Target, a YwqK family antitoxin from Hymenobacter: MRLALCLPIWLVLASCTTAKHGPIGFWSDKRYDQQLRQHGPWPTYYDDAKTQPMALGRYRHGRYAGRWRYYAPNGTLERTERFARCPYGLITMTEYQAGGKKKRQGQARIVDEPHEIHFYWFGDWQVFDAQGRPVAVEHYENGVLRGTELIKVNLTNR

Starting design, a 64-residue minibinder: MSKEAFIRALRKYLRTGDKEDLEELEEAVAESKDEGDLRYLLRMIKSSPDPRSVARRVLAKLQR

Backbone model:
Amino acid sequence: MRLALCLPIWLVLASCTTAKHGPIGFWSDKRYDQQLRQHGPWPTYYDDAKTQPMALGRYRHGRYAGRWRYYAPNGTLERTERFARCPYGLITMTEYQAGGKKKRQGQARIVDEPHEIHFYWFGDWQVFDAQGRPVAVEHYENGVLRGTELIKVNLTNR
Amino acid sequence: MSKEAFIRALRKYLRTGDKEDLEELEEAVAESKDEGDLRYLLRMIKSSPDPRSVARRVLAKLQR
Repeated sequence: MRLALCLPIWLVLASCTTAKHGPIGFWSDKRYDQQLRQHGPWPTYYDDAKTQPMALGRYRHGRYAGRWRYYAPNGTLERTERFARCPYGLITMTEYQAGGKKKRQGQARIVDEPHEIHFYWFGDWQVFDAQGRPVAVEHYENGVLRGTELIKVNLTNR
Repeated sequence: MSKEAFIRALRKYLRTGDKEDLEELEEAVAESKDEGDLRYLLRMIKSSPDPRSVARRVLAKLQR
């Protein structure tokens, strides 16, 4: 009988009984579900004093959920991510530039395992100018830029 | 290199945006006889088309 492969898995799971012991209370902003997975608001900071927010978002049972906002050290909004419910790991990303205008927008994928992170851009990414107008499309495959197409609407006057 | 030193160096890179800070961190990790976890995390950061985004995720994992 080939045997016992299931027992070690159950023993490992049973040993995770205590919640994460960071500061408790509203200003810690780190919460866990009953199975010790990240759950609820999850802010991060550039500094230990928590005066420079870096990322604000939520987890749902250990998974990124909803909208995440990322800030530069000076407090300006640098990037947003929207996590799809299905499939998990699909992200719509928007990069911002000065004045709050979009800089680039497209999709990324994350495979977030306990011991590794794979994150890459893919598909078509819209590029915007300083006025927020679309000017190009960049095409990515597995994080590698494969081509760029300039948007020539109203530029083909002959 | 300690986890706390790695966190401080990664925060410095994120604050400055200077690729030199990331290169210095990479050299420090490579020169130490640290566990492979830090080297792996740095490799993920360096191989991304958006290293700052991956670095923020790494920092979030380490500050749990």

The site is a face of β-strands and adjoining loops, where the target's hydrophobic Met54, Tyr70, Ile117, Phe119 and Trp121 lie among its charged Glu78, Arg79, Glu81 and Asp112. The starting design, our first running best, meets it mainly through helix 4 and the preceding loop, with help from helices 1 and 3. All structures and effects on binding described here are computed predictions, not measurements. Substitutions always refer to the binder.

What does p.Arg57Tyr do in helix 4?

Result: It is predicted to weaken binding. Arg57 forms a salt bridge with target Glu81 and rests against target Ile110 and Phe119. Losing the charge may matter, but the variant cannot be placed reliably, so its contacts are unknown.

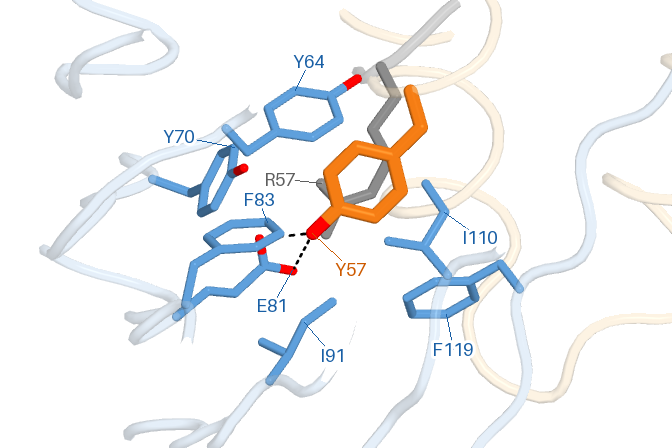
p.Arg57Tyr near target Glu81 and Phe119, with the old side chain gray, the new one orange and target residues blue. Throughout, dashed lines are the polar contacts of just the one model drawn; the description keeps to bonds found in a majority of the models.

What about p.Met44Tyr + p.Asp50Leu?

Result: The pair is expected to reduce affinity. Met44 in helix 3 touches target Ile117, while loop residue Asp50 pairs with target Arg79. The variant adds bulk and removes that charge pair, but yields no dependable structure to show which matters.

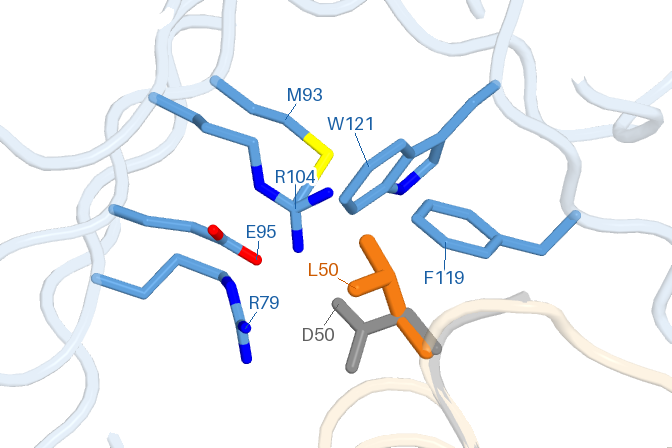
p.Asp50Leu laid onto the earlier pose, near target Arg79 and Trp121.

How does p.Asp50His fare?

Result: It is predicted to strengthen binding and becomes the running best. His50 gives up the salt bridge to target Arg79, but nestles against target Phe119, Tyr120, Trp121 and Gly143 and hydrogen-bonds to the Trp121 backbone. It also removes a negative charge near target Glu95. A polar ring probably suits this spot because it can both pack and hydrogen-bond.

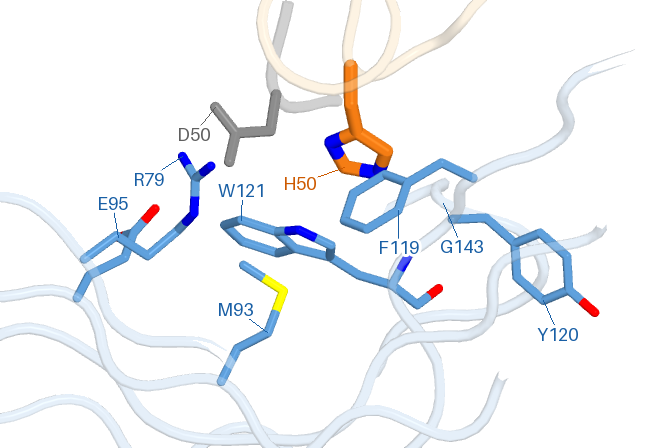
p.Asp50His among target Arg79, Glu95 and Trp121.

What follows from p.Lys61Asp + p.Arg64Met near the C-terminus?

Result: Weaker binding is predicted. Lys61 forms a salt bridge with target Asp112 and bonds to the target Glu113 backbone, while Arg64 touches target Gln38. The new pose is uncertain, but an aspartate could be repelled by this acidic stretch.

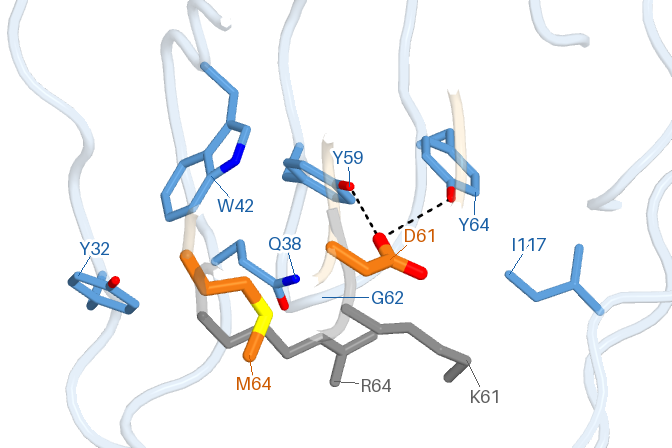
p.Lys61Asp + p.Arg64Met with target Gln38, Tyr64 and Ile117.

Does p.Gln63Asp matter at the end of helix 4?

Result: It is expected to reduce affinity greatly. Gln63 only grazes target Lys30, Tyr32, Trp42 and Thr44, and the variant has no reliable placement. The contacts do not explain the loss.

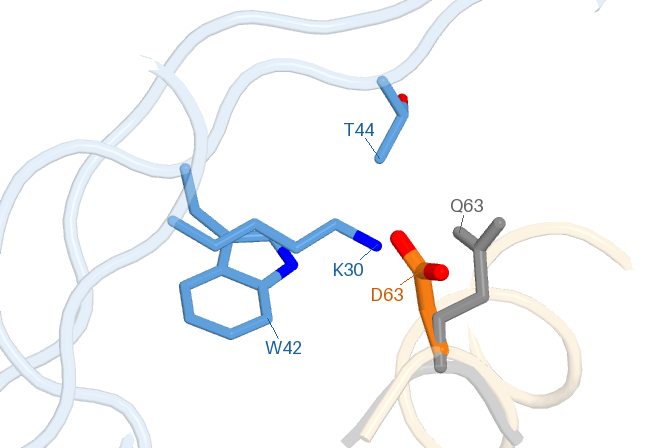
p.Gln63Asp laid onto the earlier pose, near target Lys30 and Trp42.

What happens with p.Arg11Gln + p.Arg64Lys?

Result: Binding is predicted to weaken sharply. Arg11 in helix 1 bonds to the target Tyr45 backbone and makes a salt bridge with target Asp48, which neutral glutamine cannot form. Lysine keeps the charge of Arg64, a neighbor of target Gln38. With the pose unresolved, neither substitution can be singled out.

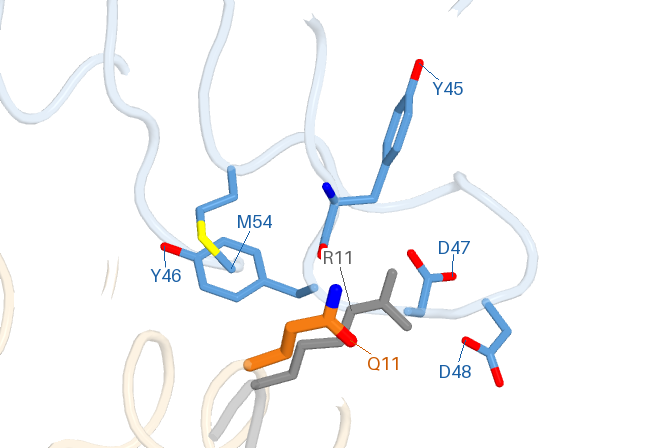
p.Arg11Gln laid onto the earlier pose, near target Tyr45 and Asp48.

How does helix 4 respond to p.Arg57His + p.Lys61Asn?

Result: Affinity is expected to fall. The original side chains reach target Glu81 and Asp112, respectively, and both lean on target Ile117. Shorter, largely neutral replacements would presumably forfeit both salt bridges, though no trustworthy structure emerges.

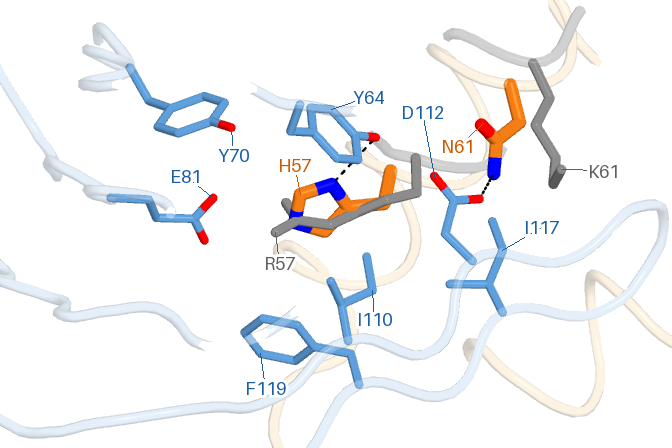
p.Arg57His + p.Lys61Asn with target Glu81, Asp112 and Ile117.

What is the effect of p.His50Phe + p.Arg64Glu?

Result: This variant is predicted to weaken binding greatly. Phenylalanine keeps a ring but cannot reproduce histidine's hydrogen bond to target Trp121, and glutamate reverses the charge beside target Gln38. Either could contribute, and the binder's position is uncertain.

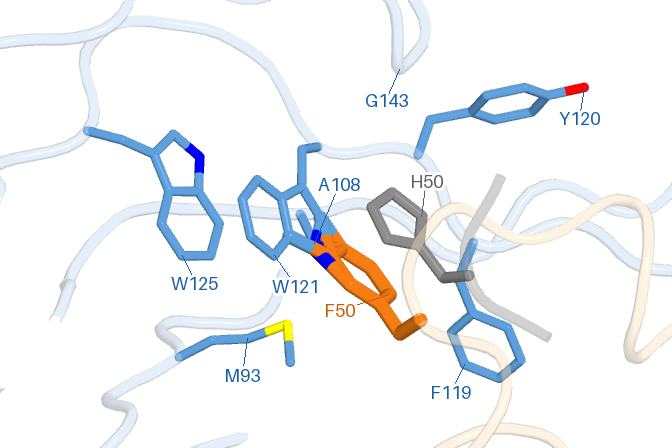
p.His50Phe near target Phe119, Trp121 and Gly143.

And p.Ser53Trp in helix 4?

Result: It is expected to reduce affinity. The small Ser53 sits against target Phe119, so tryptophan may be too bulky, although there is no dependable pose to confirm crowding.

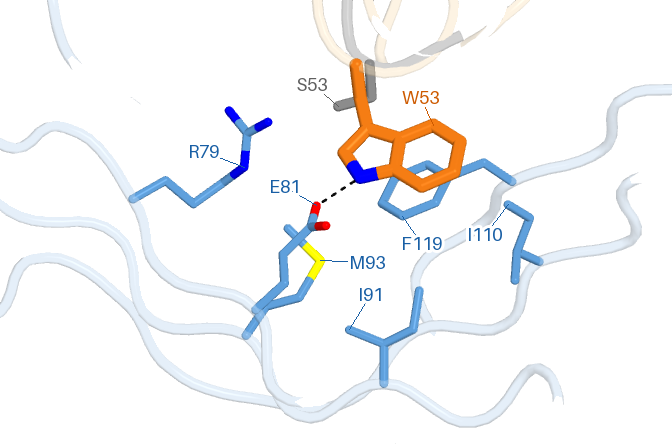
p.Ser53Trp near target Arg79, Met93 and Phe119.

Where does p.Arg15Gln + p.Arg52Glu lead?

Result: Much weaker binding is predicted. Arg15 in helix 1 lies against target Tyr46 and Pro73 and bonds to the Tyr46 backbone, while Arg52 just brushes target Glu78. The new arrangement is unresolved, but lost reach at 15 and repulsion at 52 are both plausible.

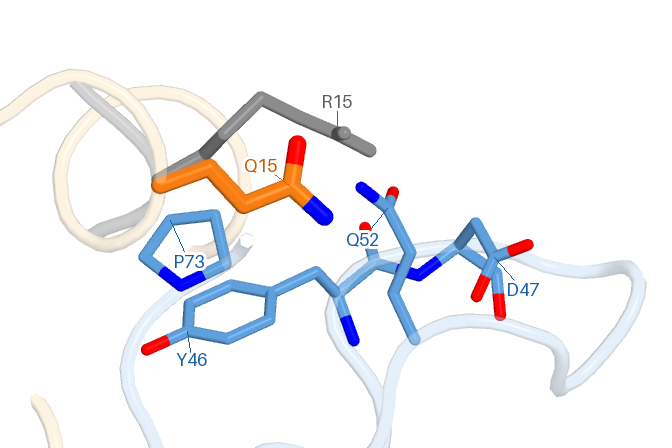
p.Arg15Gln laid onto the earlier pose, near target Tyr46 and Pro73.

What comes of p.Arg11Glu + p.Ala60Leu?

Result: Predicted affinity is about unchanged, and the running best stays. Arg11's bonds to target Tyr45 and Asp48 disappear, as does Ala60's faint contact with target Gln38 and Tyr59. Neither replacement engages the target steadily. The binder adopts a different pose, so this says little about what the earlier pose tolerates.

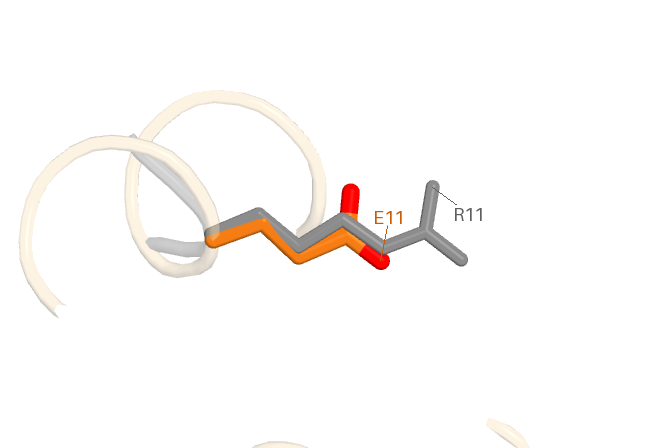
p.Arg11Glu with the old binder laid onto the new pose and no target residue close enough to draw.

What does p.Arg15His do alone?

Result: It is expected to reduce affinity sharply. The variant cannot be positioned with confidence, but the shorter histidine probably fails to reproduce arginine's backbone bond to target Tyr46 and its contact with target Pro73.

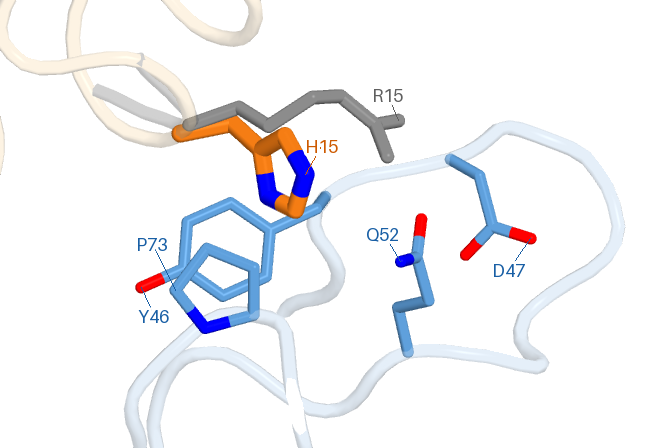
p.Arg15His laid onto the earlier pose, near target Tyr46 and Pro73.

How does the loop take p.Pro49Gln + p.His50Leu?

Result: The pair is predicted to weaken binding. Pro49 touches target Gly143 and may stiffen the loop, and leucine cannot replace His50's hydrogen bond to target Trp121. Without a reliable structure, both explanations remain tentative.

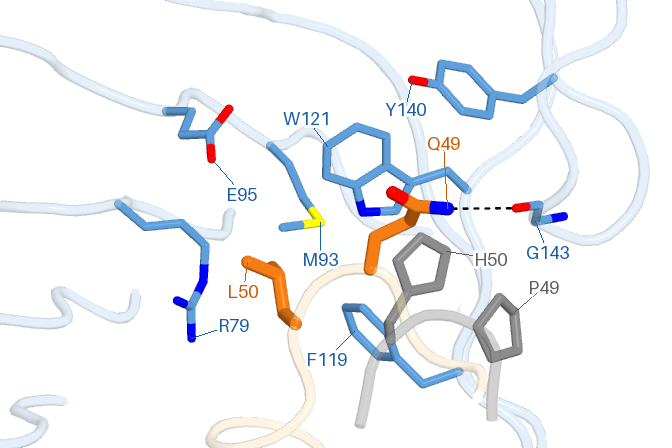
p.Pro49Gln + p.His50Leu near target Trp121, Tyr140 and Gly143.

What about p.Arg56Tyr + p.Arg57Tyr in helix 4?

Result: The pair is expected to enhance affinity greatly and joins His50 in the running best. Arg56 pairs with target Glu78 but also sits near the like charge of target Arg79. In a shifted pose, Tyr56 hydrogen-bonds to target Thr44 and fits against target Met54, Ala55, Trp68 and Tyr70. Tyr57 trades the salt bridge to target Glu81 for a hydrogen bond and adds target Phe83 to its contacts with target Tyr64, Ile110 and Phe119.

Tyrosines appear to suit these aromatic patches with polar edges. Since p.Arg57Tyr alone is unfavorable in the starting design, its fit may depend on Tyr56, His50 or the shift. No variant isolates Tyr56.

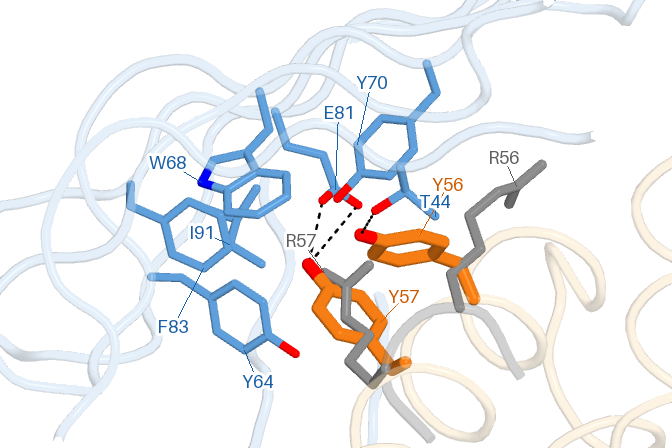
p.Arg56Tyr + p.Arg57Tyr among target Thr44, Trp68, Glu81 and Phe83.

How does p.Ser53Glu + p.Gln63Asp compare?

Result: Binding is predicted to stay about the same, so neither substitution is kept. Position 53 loses its hydrogen bond to target Arg79 and brings a negative charge near target Glu95. Where Gln63 has no steady partner, Asp63 gains a salt bridge to target Lys30 and a hydrogen bond to target Trp42. The effects may cancel.

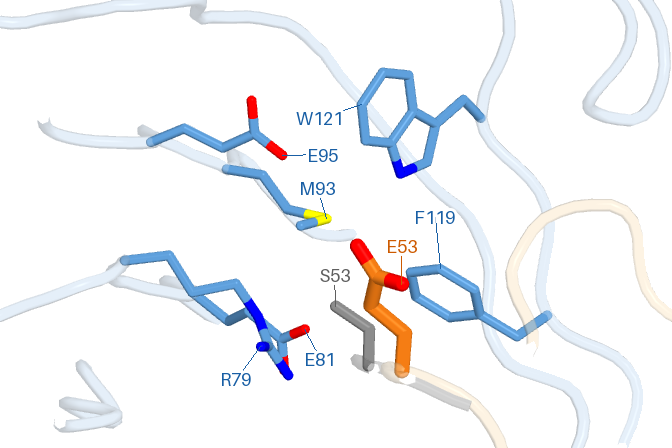
p.Ser53Glu near target Arg79, Glu95 and Phe119.

And p.Ser53Glu by itself?

Result: It is expected to reduce affinity. Glu53 touches target Met93 and Phe119, but again lacks the bond to target Arg79 and approaches target Glu95. This suggests that Asp63 compensates in the previous variant, despite its large cost before the tyrosines are present.

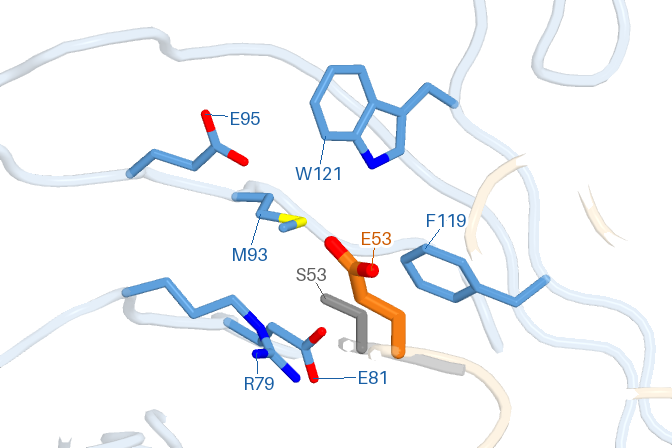
p.Ser53Glu near target Met93, Glu95 and Phe119.

What does p.Tyr56Ala + p.Arg64Tyr do?

Result: It is predicted to weaken binding greatly. Alanine removes the ring and hydroxyl that engage target Trp68, Tyr70 and Thr44. Binder Arg64, which now bonds to target Tyr64 and pairs with target Asp112, is also lost. No credible pose emerges, and either loss could be responsible.

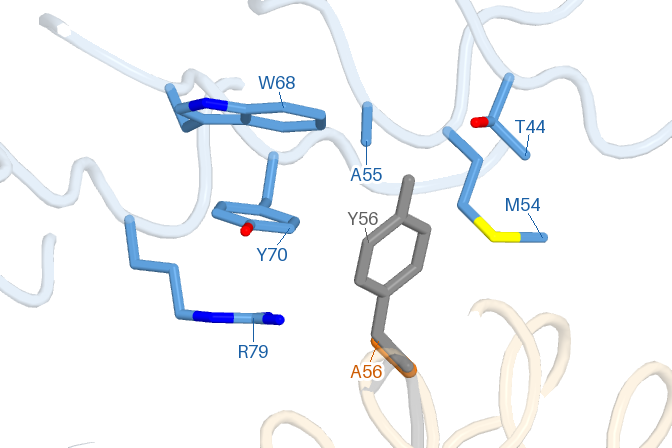
p.Tyr56Ala laid onto the earlier pose, near target Thr44, Trp68 and Tyr70.

The overall best carries p.Asp50His + p.Arg56Tyr + p.Arg57Tyr and is predicted to bind far more strongly than the start, with a confidently modelled interface.

Its sequence: MSKEAFIRALRKYLRTGDKEDLEELEEAVAESKDEGDLRYLLRMIKSSPHPRSVAYYVLAKLQR

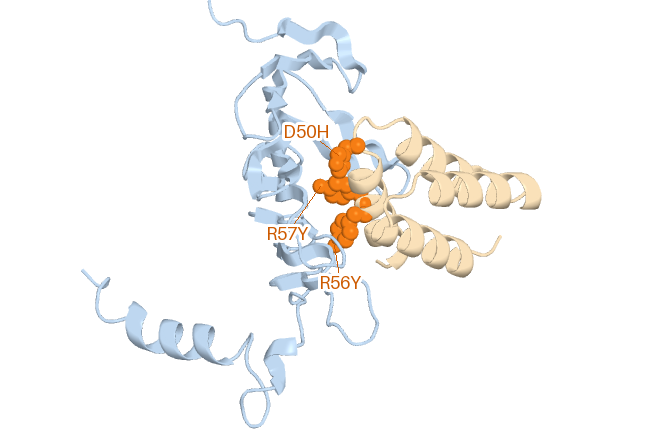
The final complex, with the target pale blue, the binder pale orange and the substituted side chains as orange spheres.

What does this target want from a binder?

The predictions favor rings that both pack and hydrogen-bond: tyrosines together at binder positions 56 and 57. They also favor histidine at 50 beside target Trp121 and a small polar serine at 53. Long, positive binder side chains hold the edges, with Arg11 and Arg15 near target Tyr46, Arg52 at target Glu78, and Lys61 and Arg64 at target Asp112. Binder Leu14 and Leu59 cover target Met54, while binder Met44 and Val58 cover target Ile117.

The predictions disfavor tryptophan or glutamate at 53 and histidine at 15. Paired substitutions also argue, less directly, against purely hydrophobic residues at 50 and against removing the positive charge at 61. Tyr57 and Asp63 fare differently in different backgrounds, so each is best judged together with its neighbors.